Design review: a nanobody against a histidine kinase from Peribacillus deserti

The target is a histidine kinase from Peribacillus deserti, and the chain shown may be only one domain of it.

Target sequence: MNNKLFIIISIFLVLTGGCTDKTVIHKRDTDYSSVEPHTLSGKEKNLLQLTTIEPSELLVYNVHLIKEHKVNVKVDYYKNKELKQTFINMTSSLKKGDSLISAGFDNLPGDPQNKRIWFAAMGGAKGSTVESMDINKGTASSIISINDKKELLHDKYTVIGVYIQNSFETDLHTVTLENEHSLDTILKENENVYMISFRIKGS

Starting nanobody, numbered sequentially along the chain: DVQLVESGGGVVQPGGSLRLSCVASGYTSGIILVGWYRQAPGKEREKVAHITNRGGTAYADSAKGRFTISRDESKNTVYLQMNSLRPEDTAAYYCRAIDQFKAEPYWGQGTLVTVSS

Modelled complex:
Amino acid sequence: MNNKLFIIISIFLVLTGGCTDKTVIHKRDTDYSSVEPHTLSGKEKNLLQLTTIEPSELLVYNVHLIKEHKVNVKVDYYKNKELKQTFINMTSSLKKGDSLISAGFDNLPGDPQNKRIWFAAMGGAKGSTVESMDINKGTASSIISINDKKELLHDKYTVIGVYIQNSFETDLHTVTLENEHSLDTILKENENVYMISFRIKGS
Amino acid sequence: DVQLVESGGGVVQPGGSLRLSCVASGYTSGIILVGWYRQAPGKEREKVAHITNRGGTAYADSAKGRFTISRDESKNTVYLQMNSLRPEDTAAYYCRAIDQFKAEPYWGQGTLVTVSS
């Protein structure tokens, strides 16, 4: 008697709900691969202090994969918007699910130019590179990281962290890491820029 | 928004000391650098020192060895300890903060420092 109308309304609402329910079409953690910052707990910090040397800068991320993939992390150094060197370019396999990755640097003890050793680690692999260039280190530095979960697309780099370092007279210029325009602004407005980026490699 | 309020200025003889304070209030979690600037009468404003949210410090040549910038995170306060003051240090001193989420810096109202015999 009235079931026809309810069925039609239900079907129509499902179709319109799927199409018109705004941007709140459900993206759940299990539906896509992602990266987000991992804040170290007090125990994790204490464990690091019990090791031999704590790095000068350490960024840690949780990577969630919906399936096993090869992944890549890069650390690129830009001076005055020009790419000067890639310090890290490391590929590894990560299993389906959650994995921690890290990147950062430490200073070489006693080095008069404060040369850095840059590193990244993921999936049991670790890579490192000592700065080979005479980098005029600024007197002000800051780090800009993604502040929330970002969806990972295949074969597209996501910049997950940026370290900037400027001379005394040049302000640190930061913006939220959102898009290529934000990155271009960071590159234009800062003297030394180190970009940490992450990619899921194809198939 | 963030408000910056300086204090600690005054009149002192050459060779004396003052400690300036800059108290930050409001939404301060985005601040990545706090600096001290000064402006003498008839001169352009110049940077004196800064401190970053990671504790790195730097100084203008005129301040090195005499001034020390420091931070008390529990009070949201940045200090400038000024020792061995000279007449040329006479200026209005301003606190400035850079916020990672804002295009424009925050400025305080300034505090006067006079070094005279």

Every structure and every binding outcome here is computed from a modeled interface, not measured.

Trial 1 makes two edits in the starting design, L33I/G56R. L33 sits in CDR1 and packs against the target's L172; G56, in CDR2, has no steady contact with the target. With L33I/G56R in place, predicted binding falls. The model gives no placement firm enough to read new contacts from. Isoleucine is as greasy as leucine but branches differently, so the fit at L172 may be sensitive to shape; the arginine could equally be at fault. The starting design remains the parent.

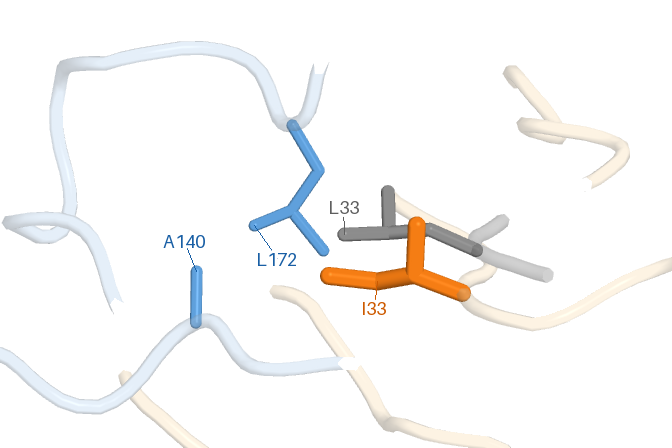
L33I in close-up, with the binder's old side chain in gray, the new one in orange and the target's A140 and L172 in blue. These views use one predicted model apiece and draw its polar contacts as dashes; the text counts only contacts that most of the models share.

Trial 2 repeats L33I and adds R54L. R54, in CDR2, forms a salt bridge with the target's E57 and also packs on E57 and I143, while L33 packs on L172. Note on R54L/L33I: binding is predicted to go down, and by a lot. No reliable pose comes back. Leucine cannot pair with the acid at E57, which may be part of the cost, though the two edits are not separated. The parent is unchanged.

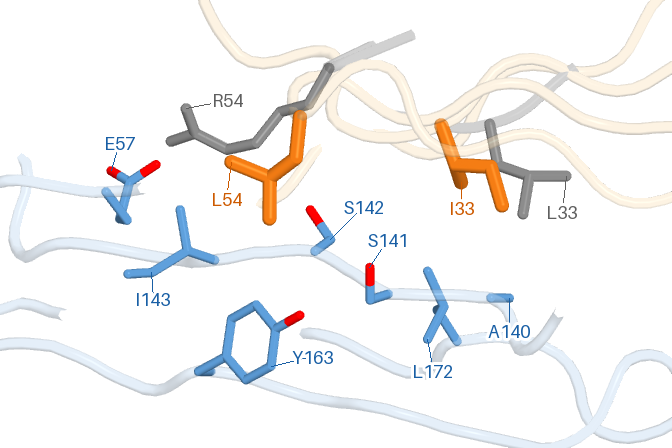
R54L and L33I in close-up, with the target's E57, A140, S141, S142, I143, Y163 and L172.

Trial 3 tests L33S/R96Y. L33 again supplies the packing on L172, and R96, in CDR3, holds a salt bridge with the target's D171. When the pair is introduced into the parent, predicted binding to the target declines sharply. The resulting pose is too uncertain to interpret. Serine is smaller and more polar than leucine, and tyrosine lacks arginine's positive charge, so either contact may have suffered. The starting design still leads.

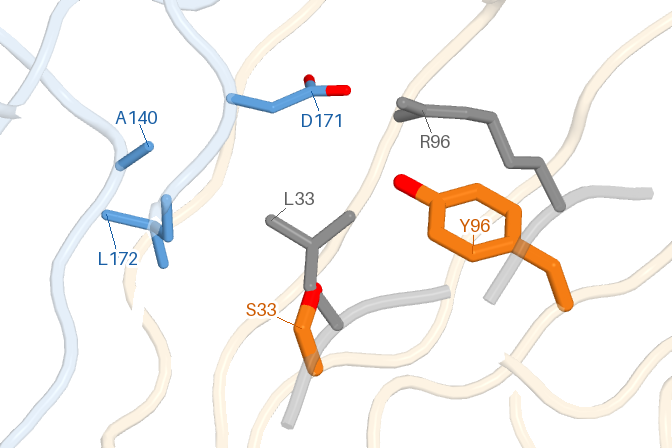
L33S and R96Y in close-up, with the target's A140, D171 and L172.

Trial 4 combines I32L in CDR1 with F101Y in CDR3. I32 packs on the target's L172, next to L33's contact; F101 has only a slight contact with T176. With I32L/F101Y in place, binding is predicted to fall. The model does not commit to a new arrangement. Both edits are conservative, one moving a branch point and the other adding a hydroxyl, and the contacts do not show which one matters. The parent stays as it was.

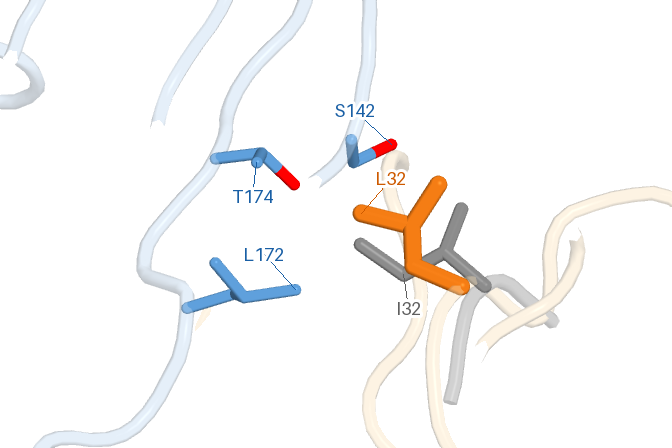
I32L in close-up, with the target's S142, L172 and T174.

Trial 5 cuts two side chains back, R54A/F101G. R54 provides the salt bridge to E57 and the packing on E57 and I143, and F101 grazes T176. Note on R54A/F101G: predicted binding goes down. There is no dependable placement for either new residue. Alanine has neither the charge nor the reach of arginine, a plausible contributor, but the glycine may weigh in too. Neither edit is kept.

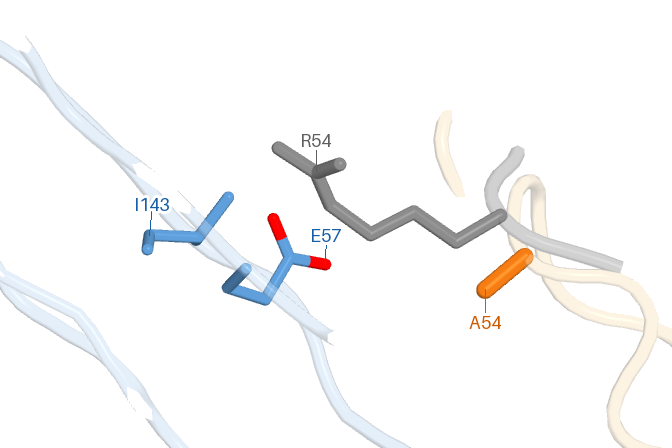
R54A in close-up, with the target's E57 and I143.

Trial 6 tries R54H/A58Y, both in CDR2. R54 is the salt-bridge partner of E57, and A58 is a small residue packed on the target's T139 and F168. When these edits enter the parent, predicted binding declines by a wide margin. The modelled interface is not settled enough to describe. Tyrosine is far bulkier than alanine and may not fit where A58 rests on the target; that is an inference, since histidine arrived with it. The parent carries on without them.

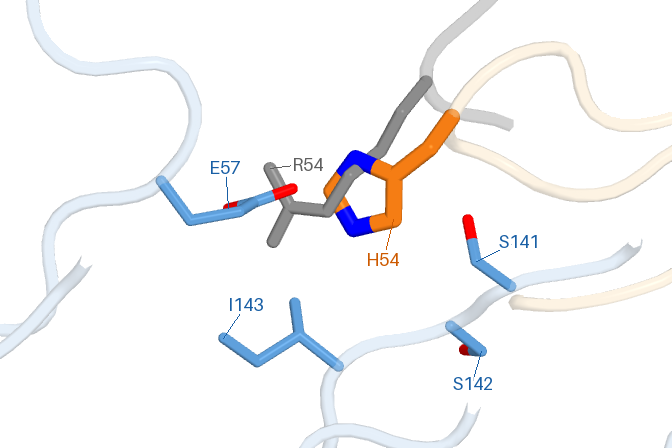
R54H in close-up, with the target's E57, S141, S142 and I143.

Trial 7 changes A58 again, as A58D/R96K. A58 packs on T139 and F168, and R96 pairs with D171. With both edits in place, binding is predicted to fall heavily. No contacts can be assigned with confidence. Lysine keeps the positive charge at position 96, so charge alone does not account for the loss; a charged aspartate in place of a small nonpolar alanine beside F168 is one possible reason. The parent does not change.

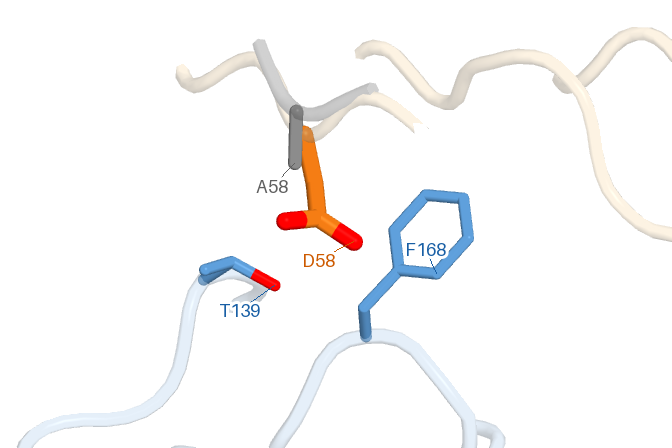
A58D laid onto the earlier design's pose, with the target's T139 and F168.

Trial 8 alters both CDR1 contacts at once, I32E/L33I. Both original side chains pack on the target's L172. Note on I32E/L33I: predicted binding goes down, by a large amount. The model finds no pose it can support. Glutamate puts a negative charge where a greasy side chain had met a leucine, which probably suits that neighbor poorly, though L33I is also present. The starting design remains the one to beat.

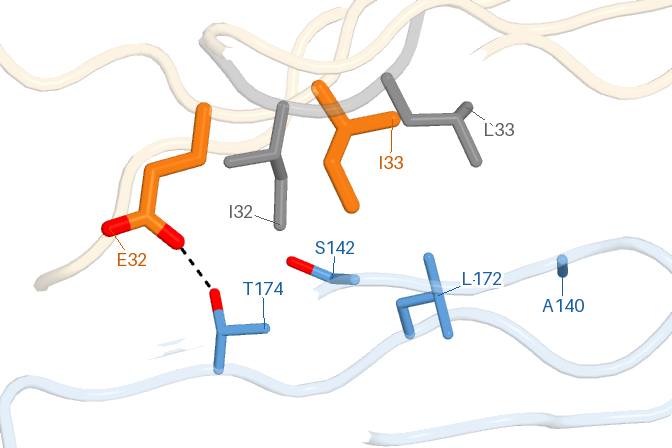
I32E and L33I in close-up, with the target's A140, S142, L172 and T174.

Trial 9 pairs R54D with I98L. R54 bridges to E57 and packs on E57 and I143; I98, in CDR3, packs on the target's D171. When the pair goes into the parent, binding is predicted to decline. The new side chains have no trustworthy position. Aspartate reverses the charge opposite E57, so two acids may now repel each other, but the share owed to I98L is unknown. Both edits are dropped.

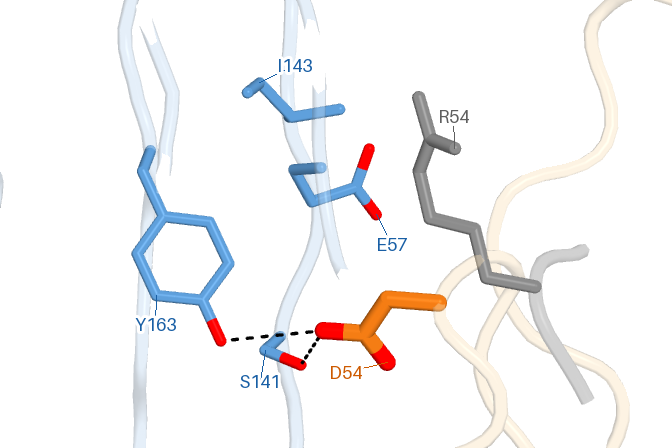
R54D in close-up, with the target's E57, S141, I143 and Y163.

Trial 10 returns to CDR2 with R54Y/A58V. R54 makes the salt bridge to E57, and A58 packs on T139 and F168. With R54Y/A58V in place, predicted binding falls far below the parent's. Again the pose is too doubtful to read. Tyrosine offers size and an aromatic ring but no positive charge, and valine is larger than alanine; either change could contribute. The parent is retained.

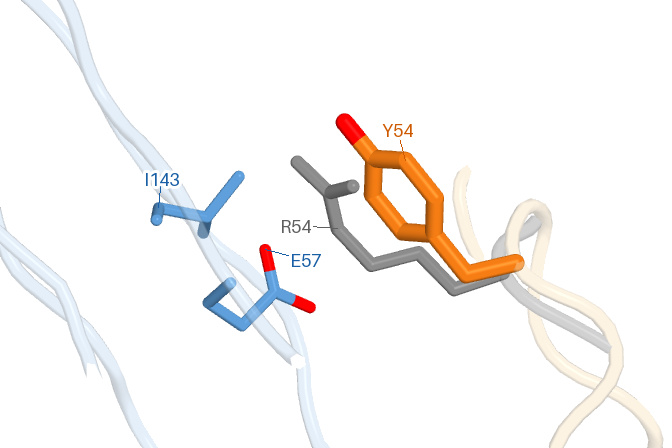
R54Y laid onto the earlier design's pose, with the target's E57 and I143.

Trial 11 makes L33M/H50E. L33 packs on L172. H50, in CDR2, uses its side chain to hydrogen-bond to the backbone of the target's T139 and packs on A140 and F168. Note on L33M/H50E: binding is predicted to go down, and steeply. The complex is not modelled confidently enough to list replacement contacts. Glutamate trades an aromatic ring for a negative charge, which may cost the packing on F168, though methionine's part is not separated. The parent holds.

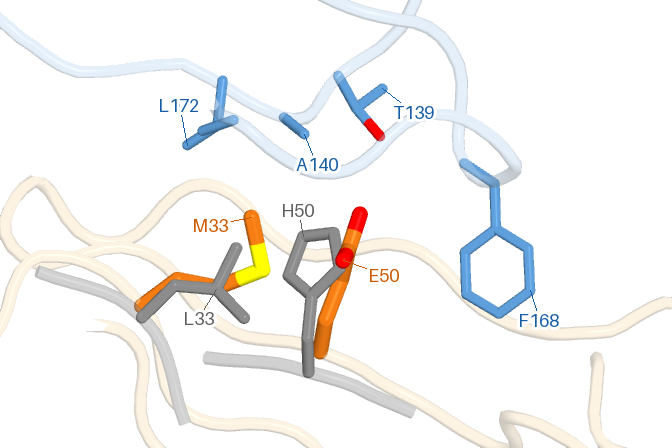
H50E and L33M in close-up, with the target's T139, A140, F168 and L172.

Trial 12 joins Y59W in CDR2 to Q100S in CDR3. Y59 has only a light contact with the target's F168, while Q100 hydrogen-bonds to T174 through its own backbone. When Y59W/Q100S is introduced, predicted binding to the target declines greatly. No firm pose emerges. Because the Q100 bond comes from the backbone, a side-chain swap need not remove it, and the contacts leave the size of the drop unexplained. Neither edit is carried forward.

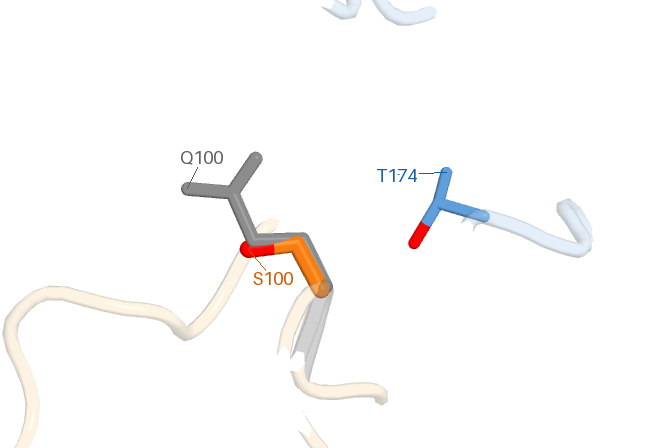
Q100S laid onto the earlier design's pose, with the target's T174.

Trial 13 tests R54P/Y59Q. R54 has its salt bridge with E57 and its packing on E57 and I143; Y59 has its light touch on F168. With the two edits in place, predicted binding stays level. P54 now only grazes E57, and Q59 still brushes F168. T52 loses its packing on the target's A140, while I32 gains packing on S142. That gain may offset some of the loss, and the result suggests the salt bridge to E57 is not indispensable in every context. With no improvement, the parent is kept.

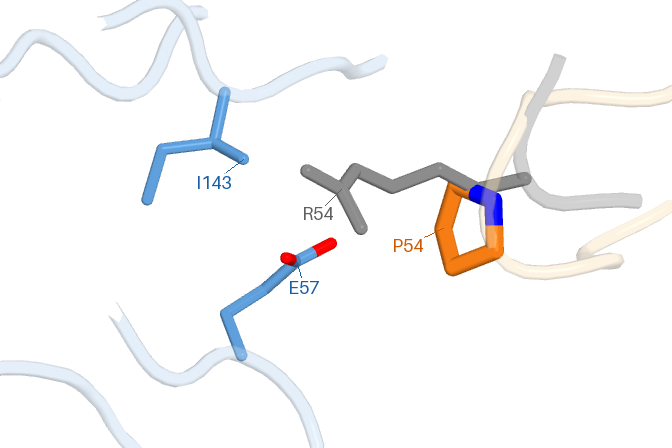
R54P in close-up, with the target's E57 and I143.

Trial 14 makes R54K/D99L. R54 pairs with and packs on E57, and also packs on I143; D99, in CDR3, barely meets the target's T174. Note on R54K/D99L: binding is predicted to go up, by a large amount. K54 keeps a salt bridge with E57, and L99 still has only a slight contact with T174. The pose shifts, though. F101 now packs on I144 and T174 and makes a backbone hydrogen bond to T174, replacing the one from Q100. Lysine's preserved charge and F101's new packing are both likely contributors, but nothing here divides the credit between the edits. R54K/D99L becomes the new parent.

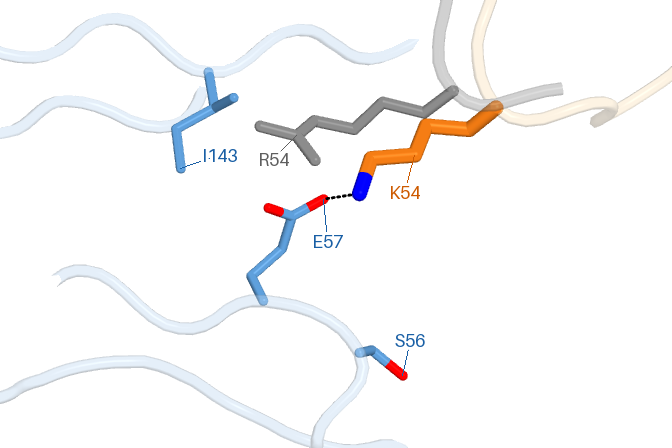
R54K in close-up, with the target's S56, E57 and I143.

Trial 15 puts I32L/A58L into this new parent. I32 packs on L172, and A58 packs on T139 and F168. When the edits are introduced, predicted binding declines severely. The model offers no pose to rely on. Leucine is much larger than alanine, so crowding at position 58 is a reasonable suspicion, with I32L not ruled out. The parent remains the R54K/D99L design.

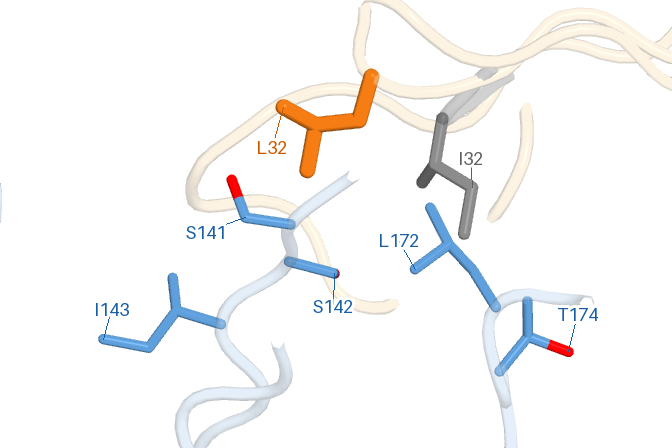
I32L in close-up, with the target's S141, S142, I143, L172 and T174.

Trial 16 edits CDR3 at two points, I98H/Q100T. In the current parent I98 packs on D171, and Q100's side chain hydrogen-bonds to the backbone of the target's I143. With I98H/Q100T in place, binding is predicted to fall far. H98 gains a hydrogen bond to the backbone of L172, but T100 has no steady contact. Elsewhere, I32 loses L172, T52 loses A140, and F101 loses its backbone bond to T174. One new bond probably cannot repay losses that broad. The parent stands.

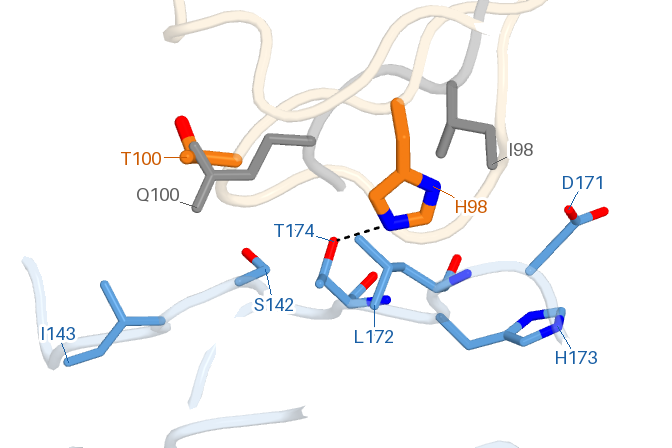
I98H and Q100T in close-up, with the target's S142, I143, D171, L172, H173 and T174.

Trial 17 combines G56R with I98T. G56 has no steady contact with the target, and I98 packs on D171. Note on G56R/I98T: predicted binding goes up. R56 hydrogen-bonds to the target's S141, and T98 adds a hydrogen bond to D171 while still packing on it. H50's hydrogen bond to T139 no longer goes to the backbone, and T52 loses its packing on A140. The added polar contacts are the likely reason, with the credit shared between the two edits. Both are carried forward, giving a parent with K54, R56, T98 and L99.

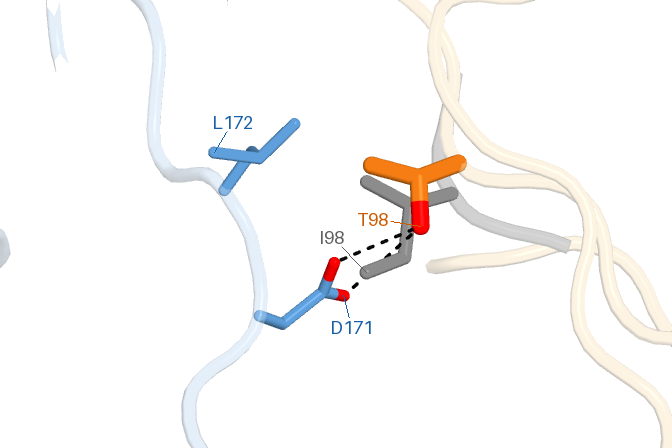
I98T in close-up, with the target's D171 and L172.

Trial 18 makes I32L/R96N in that parent. I32 packs on L172, and R96 holds the salt bridge with D171. When the pair is introduced, predicted binding to the target declines steeply. No confident arrangement follows. Asparagine is neutral and cannot keep a salt bridge with D171, a likely part of the loss, though I32L is present as well. Neither edit is kept.

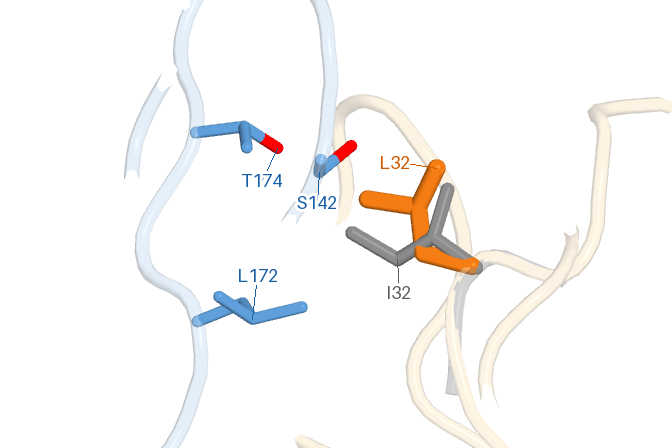
I32L laid onto the earlier design's pose, with the target's S142, L172 and T174.

The best design is therefore the one from trial 17, carrying R54K/G56R/I98T/D99L relative to the start, with predicted binding far better than the starting nanobody's.

Final nanobody sequence: DVQLVESGGGVVQPGGSLRLSCVASGYTSGIILVGWYRQAPGKEREKVAHITNKGRTAYADSAKGRFTISRDESKNTVYLQMNSLRPEDTAAYYCRATLQFKAEPYWGQGTLVTVSS

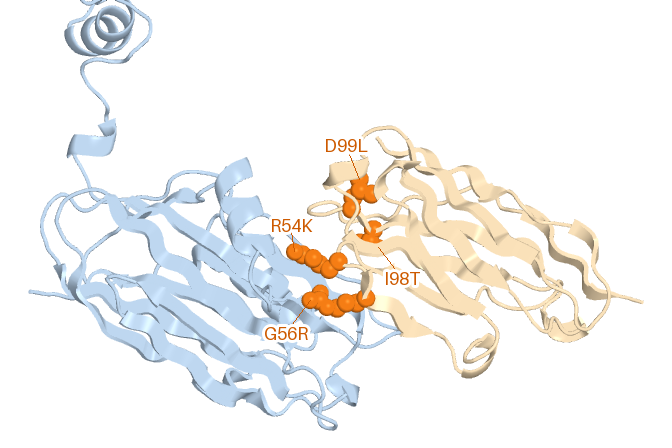
The whole final complex, with the target in pale blue, the binder in pale orange and the side chains that differ from the start as orange spheres.

What this target wants from a binder, as far as these predictions go, is a mix of greasy packing and well-placed charge. In CDR1, they favor keeping I32 and L33 against the target's L172: every substitution tried at either site belongs to a pair that lost, even the conservative ones, though no trial isolates either position.

In CDR2, position 54 faces the acid E57, and a positively charged side chain looks best. Lysine came with the large gain, though alongside D99L; leucine, alanine, histidine, aspartate and tyrosine all came with losses, and proline merely held level. Position 58 favors a small alanine beside T139 and F168, since tyrosine, aspartate, valine and leucine each accompanied a large drop. H50 is worth keeping for its hydrogen bond to T139 and its packing, and glutamate there is best avoided. Arginine at 56 can reach S141, but it lost alongside L33I and won alongside I98T, so its value may depend on its surroundings. K47 and A60, both in contact with F168, were never varied.

In CDR3, the predictions favor R96 opposite D171, as tyrosine, lysine and asparagine all appeared in heavy losses. Position 98 seems to suit a small side chain that can both pack on and hydrogen-bond to D171, as threonine does; leucine and histidine fared badly in their pairs. F101 deserves protection, because in the final model it packs on I144, T174, V175 and T176 and bonds to T174 through its backbone. The most useful next step would be single edits at 54, 56, 98 and 99, to learn which of them carry the predicted gains.